Tuning a nanobody against the methyltransferase TrmO

The target is TrmO, a tRNA (N6-threonylcarbamoyladenosine(37)-N6)-methyltransferase from the Terrabacteria group. The site combines a polar, acidic helical patch, strands carrying tyrosine and glutamine side chains, and loops with charges of both signs.

Target sequence: MDILMKPIGYIQSPFKEKKHIPKQATISEGISASIQLLNEYEVGIEDIHEGSYGIILFYFHESEGYSLKTISHKTGKMRGIFSTRSPNRPNGIGFSIVKFTKIHGTTIEFQGVDMIDGTPVLDIKPYDEELNPKI

Starting nanobody: QVQLQESGGGLVQAGGSLRLSCAASGTADRVLESGWYRQAPGKQREWVAGIASNGRISYADFVKGRFTISRDNAKNTVFLQMNSLKPEDTAVYYCNRLVWLDNPFVRPWGKGTQVTVSS

Numbering is sequential along each chain, with no antibody scheme applied. Every structure, gain, loss and tie here is computed rather than measured.

At the start, the target's helical Asn39 is surrounded by the binder's Glu33, Tyr37, Trp47, Asn96 and Arg107. The binder's Leu32 and Phe105 meet target Tyr10 on a strand, while its Trp100 reaches target Asp117 in a loop.

For trial 1, consider glutamate 33 to aspartate with phenylalanine 105 to glutamate, a pair predicted to worsen binding greatly. Glu33 in CDR1 lies against target Leu38 and Asn39, and Phe105 in CDR3 covers target Tyr10, Ile11, Gln12 and Gln36. The variant cannot be placed reliably. Replacing that ring with a charge could be costly, but the two mutations are not separated here.

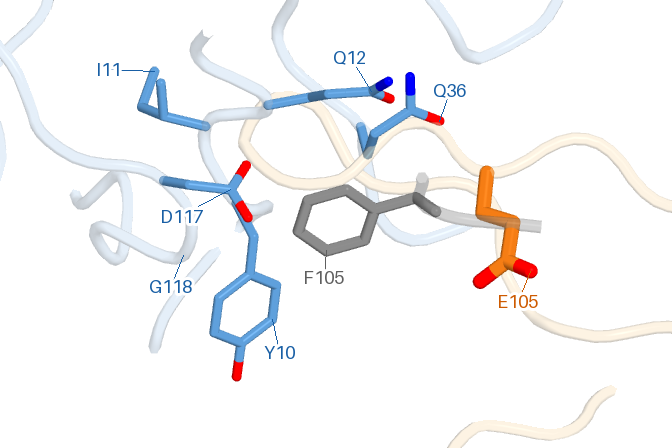
Phenylalanine 105 to glutamate, overlaid on the earlier pose near target Tyr10, Gln12 and Gln36, with the old side chain gray, the new one orange and target residues blue. These views use one predicted model apiece and draw its polar contacts as dashes; the text counts only contacts that most of the models share.

For the trial 2 variant, arginine 56 to glutamate with asparagine 96 to tyrosine, predicted binding deteriorates sharply. Arg56 in CDR2 forms a salt bridge with target Glu40, and Asn96 in CDR3 hydrogen-bonds to target Asn39. No convincing complex emerges; the new acid might repel Glu40, and the tyrosine might crowd Asn39.

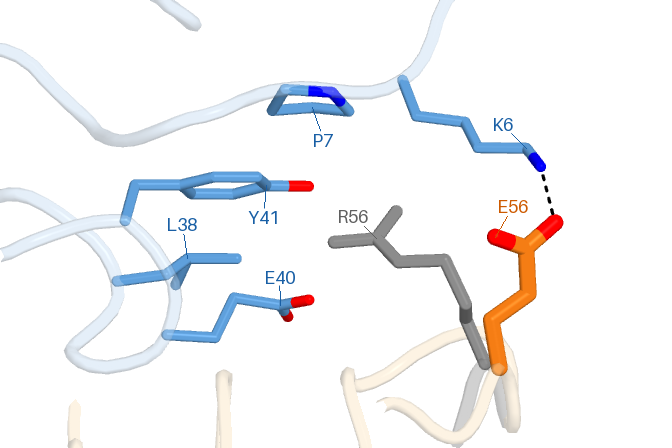
Arginine 56 to glutamate near target Lys6, Glu40 and Tyr41.

In trial 3, I'd call leucine 32 to tyrosine with tryptophan 100 to arginine a predicted winner. Tyr32 in CDR1 keeps the contact with target Tyr10. Arg100 in CDR3 replaces a hydrogen bond to target Asp117 with a salt bridge, despite the target's positive Lys16 nearby. Elsewhere, binder Phe105 gains contact with target Gly118, and binder Asn103 loses its hydrogen bonds. The charge pair may help, though neither mutation is isolated. Both carry forward.

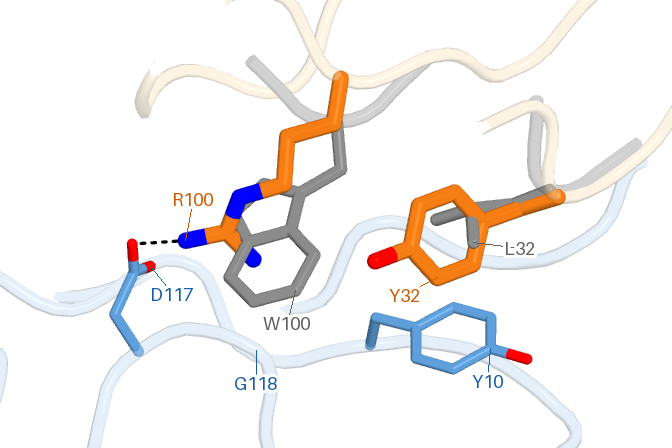
Leucine 32 to tyrosine and tryptophan 100 to arginine, with target Tyr10, Asp117 and Gly118.

When trial 4 introduces asparagine 103 to glycine into the running best, predicted binding holds steady. This CDR3 residue now only grazes target Lys16 and Asp117, and glycine still brushes Asp117, so there seems little to lose. Asn103 stays.

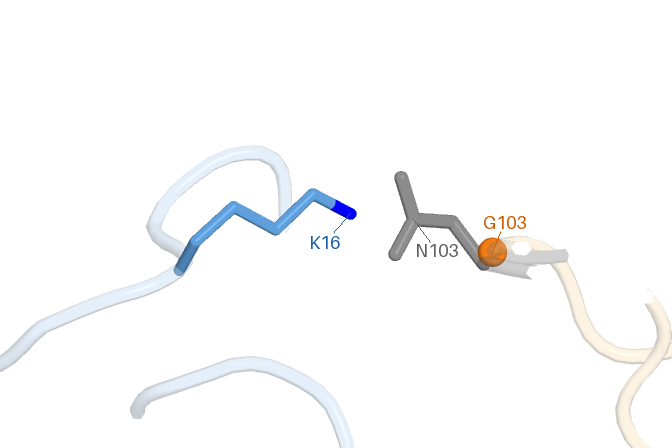
Asparagine 103 to glycine near target Lys16.

In trial 5, the expected effect of arginine 107 to leucine is much weaker binding. Arg107 in CDR3 hydrogen-bonds to the target's Asn39, Thr106 and Leu37 backbone. Leucine's side chain can make none of these bonds, which probably explains why the variant finds no dependable position.

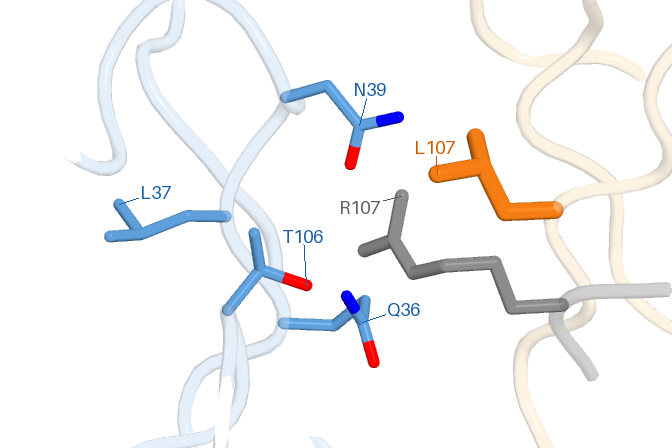
Arginine 107 to leucine among target Gln36, Leu37, Asn39 and Thr106.

Carrying glutamate 33 to asparagine and leucine 98 to glutamine in trial 6, the binder is predicted to bind far worse than the running best. Glu33 hydrogen-bonds to the backbone of target Asn39, and Leu98 in CDR3 rests against target Gln36. The variant's placement is uncertain, and either the lost charge or the lost hydrophobic contact could be responsible.

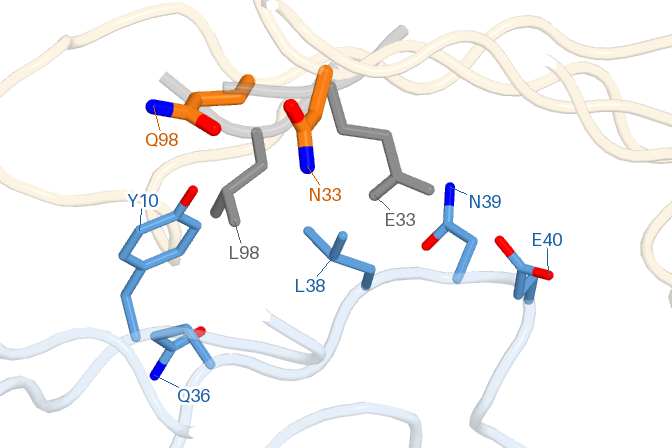
Glutamate 33 to asparagine and leucine 98 to glutamine, overlaid on the earlier pose near target Gln36, Leu38 and Asn39.

For trial 7, consider glutamate 33 to asparagine with arginine 100 to isoleucine, which greatly worsens modelled binding. There is no trustworthy structure, but isoleucine cannot keep the salt bridge to target Asp117. Asn33 also appears in the previous loss, which casts suspicion on it without proving anything.

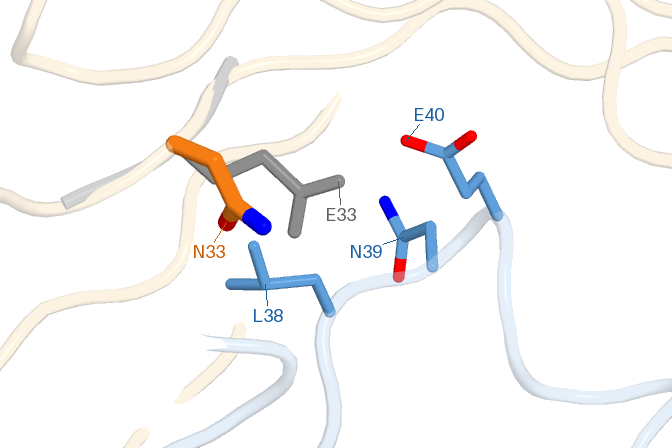
Glutamate 33 to asparagine, overlaid on the earlier pose beside target Leu38, Asn39 and Glu40.

For the trial 8 variant, tyrosine 32 to arginine with arginine 100 to tyrosine, computed binding deteriorates. Arg32 still leans on target Tyr10, while Tyr100 touches target Asp117 and offers it a hydrogen bond in place of the salt bridge. CDR3 gains hydrogen bonds to target Ser13 and Lys16, but framework Tyr37 loses its bond to target Glu42. Giving up the charge pair is one plausible cost.

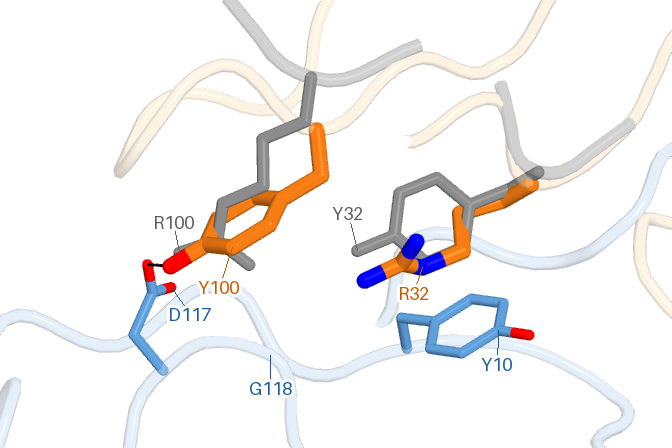
Tyrosine 32 to arginine and arginine 100 to tyrosine, with target Tyr10, Asp117 and Gly118.

In trial 9, I'd call tyrosine 32 to glutamine a heavy loser for predicted binding. This mutation alone leaves the binder without a clear docking position. I infer that target Tyr10 needs more nonpolar surface against it than a flexible amide supplies.

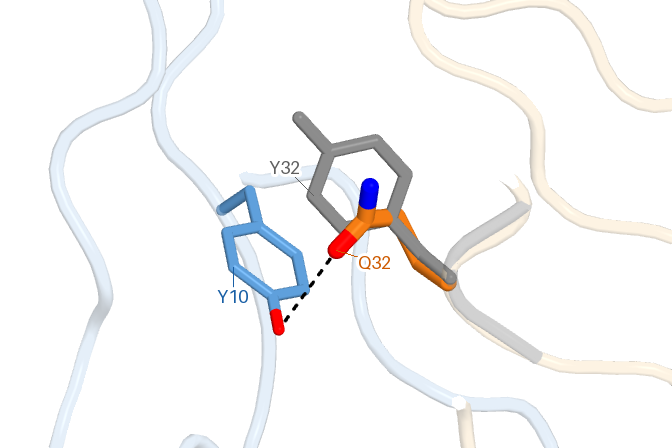
Tyrosine 32 to glutamine beside target Tyr10.

When trial 10 introduces tyrosine 32 to tryptophan and arginine 100 to asparagine, predicted binding declines steeply, and no reliable complex results. Tryptophan may be too bulky beside target Tyr10, or the short, neutral asparagine may serve target Asp117 poorly.

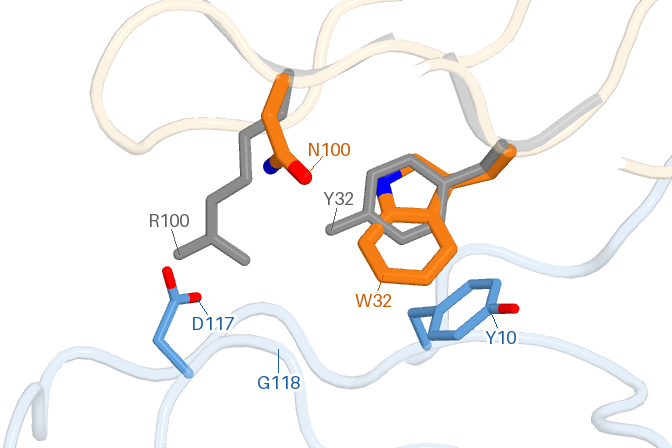
Tyrosine 32 to tryptophan and arginine 100 to asparagine, with target Tyr10, Asp117 and Gly118.

In trial 11, the expected effect of tyrosine 32 to isoleucine with proline 104 to lysine is stronger binding. Ile32 still sits against target Tyr10, so that contact needs no aromatic ring. In CDR3, Lys104 only skims target Gln12, as proline does, and binder Glu33 gains a further hydrogen bond to target Asn39. A compact hydrophobe may fit better, or removing proline may relax the loop; the contacts don't decide. Both mutations carry forward.

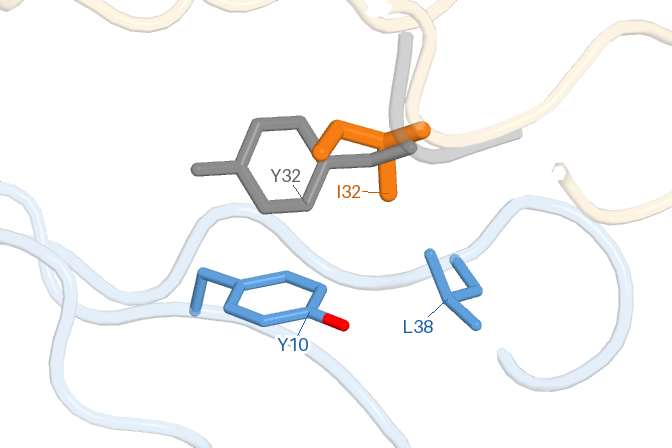
Tyrosine 32 to isoleucine near target Tyr10 and Leu38.

Carrying phenylalanine 105 to tryptophan and arginine 107 to valine in trial 12, the binder is predicted to bind far worse than the running best. Trp105 keeps most of the ring's contacts, losing target Gly118 but bonding to the backbone of target Ile11. Val107 merely touches target Gln36, and arginine's hydrogen bonds are gone. Given trial 5, I suspect mainly the valine.

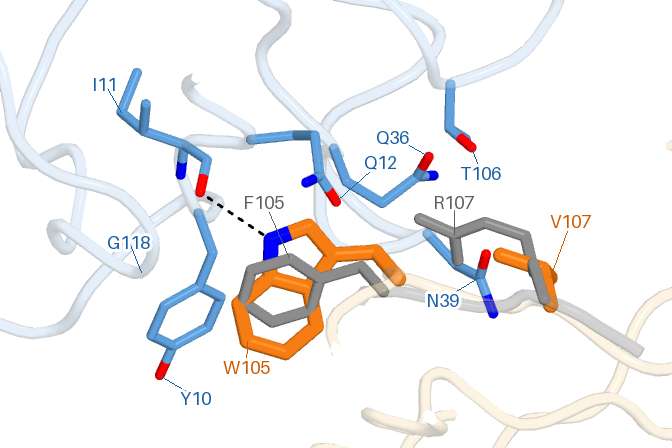
Phenylalanine 105 to tryptophan and arginine 107 to valine, with target Tyr10, Ile11, Gln36, Asn39 and Thr106.

For trial 13, consider arginine 56 to lysine with phenylalanine 105 to tyrosine, which leaves predicted binding about the same. Tyr105 reproduces phenylalanine's contacts, including its backbone hydrogen bond to target Gln12. Lys56 remains near the like-charged target Lys6 and forms a salt bridge to target Glu40, which Arg56 lacks in the running best. The conservative pair seems tolerated but is not kept.

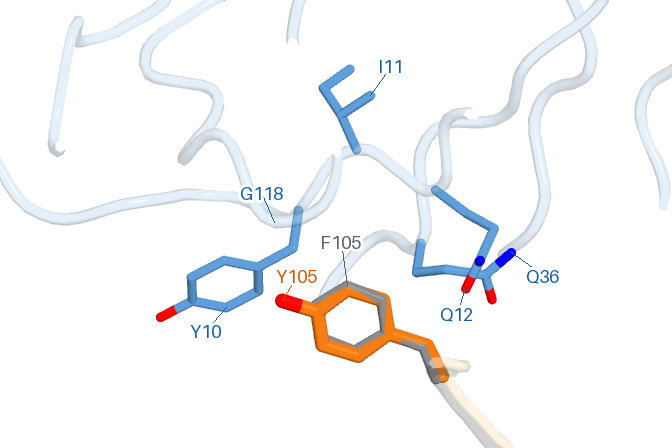
Phenylalanine 105 to tyrosine among target Tyr10, Gln12, Gln36 and Gly118.

For the trial 14 variant, asparagine 96 to threonine with arginine 107 to leucine, modelled binding deteriorates badly. Both original residues hydrogen-bond to target Asn39, and the variant has no settled placement. Leu107 is damaging alone in trial 5, so this says little about threonine.

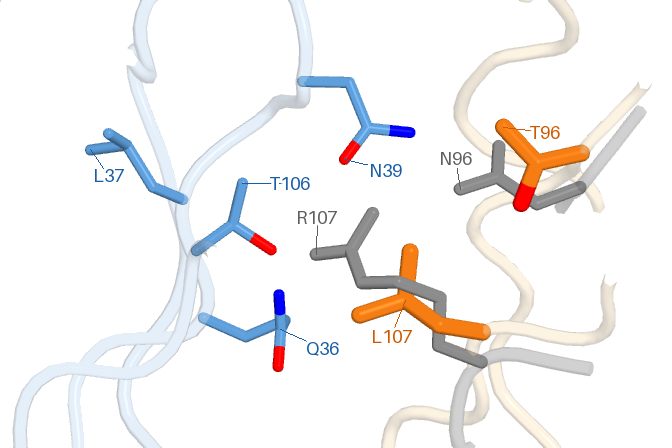
Asparagine 96 to threonine and arginine 107 to leucine near target Leu37, Asn39 and Thr106.

In trial 15, I'd call glutamate 33 to leucine with glycine 35 to glutamate a predicted loser by a wide margin. Leucine removes a polar partner of target Asn39, while glutamate adds bulk and charge where CDR1's Gly35 only just reaches that residue. Either could explain the lack of a credible complex.

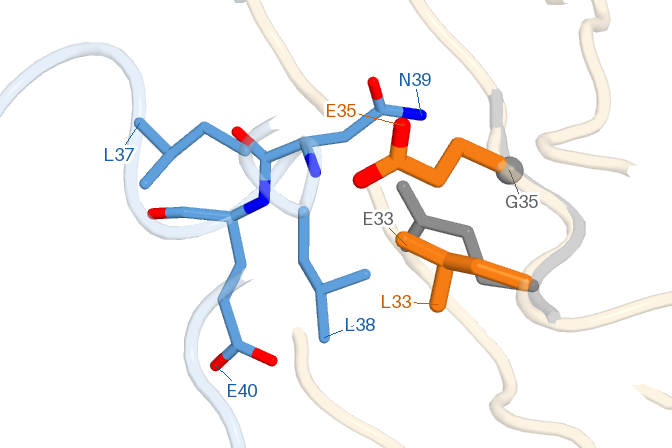
Glutamate 33 to leucine and glycine 35 to glutamate, overlaid on the earlier pose near target Leu38, Asn39 and Glu40.

When trial 16 introduces asparagine 54 to aspartate, predicted binding holds steady. Asn54 in CDR2 has no consistent target contact, whereas Asp54 forms a salt bridge with target Lys6. Perhaps the attraction only repays the cost of displacing water from the charges. Asn54 stays.

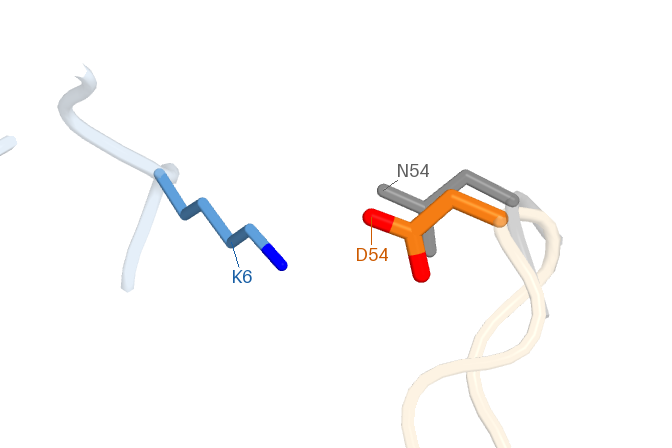
Asparagine 54 to aspartate beside target Lys6.

In trial 17, the expected effect of glutamate 33 to aspartate is stronger binding, and it is kept. Asp33 preserves the contacts with target Leu38 and Asn39. Around it, binder Ile32 reaches Leu38, and the binder's Trp47 and Ser34 backbone gain hydrogen bonds to Asn39, although its Tyr37 and Ser58 lose theirs to target Asn39 and Glu40, respectively. The shorter acid may let CDR1 settle closer. This also points to Glu105 as the trouble in trial 1, though the background differs.

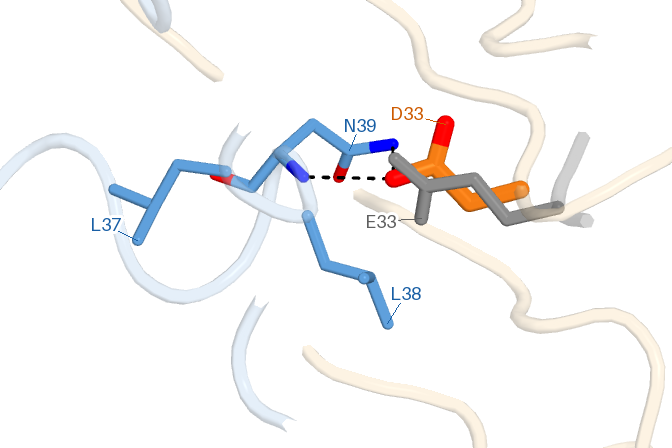
Glutamate 33 to aspartate beside target Leu37, Leu38 and Asn39.

The best design overall differs from the start by Ile32, Asp33, Arg100 and Lys104. It is predicted to bind far better, with a confidently modelled interface.

Final sequence: QVQLQESGGGLVQAGGSLRLSCAASGTADRVIDSGWYRQAPGKQREWVAGIASNGRISYADFVKGRFTISRDNAKNTVFLQMNSLKPEDTAVYYCNRLVRLDNKFVRPWGKGTQVTVSS

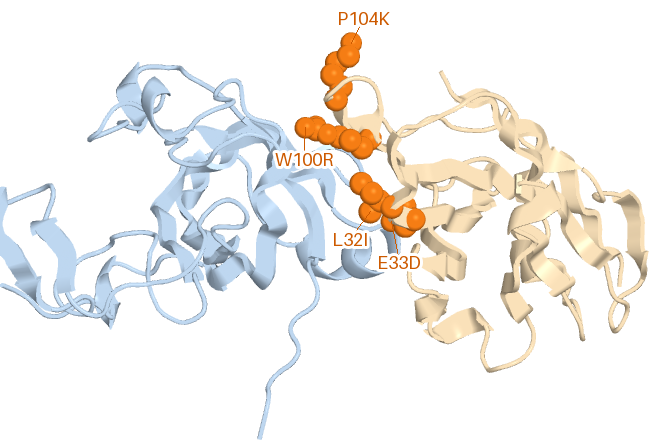
The final complex, with the target pale blue, the binder pale orange and side chains that differ from the start as orange spheres.

The predictions favor a binder that surrounds target Leu37 through Asn39 with hydrogen-bonding partners, especially a short acid at 33 and arginine at 107, supported by framework Tyr37 and Trp47. Against target Tyr10, they favor a compact hydrophobe such as isoleucine at 32 and phenylalanine or tyrosine at 105. Arginine at 100 appears to suit target Asp117, though the evidence comes only from paired mutations. Binder positions 54 and 103 tolerate the changes tried, without benefit. The clearest things to avoid are an aliphatic residue at 107 and glutamine at 32; with less certainty, avoid a neutral residue at 33, an acid at 105 and extra bulk around target Asn39.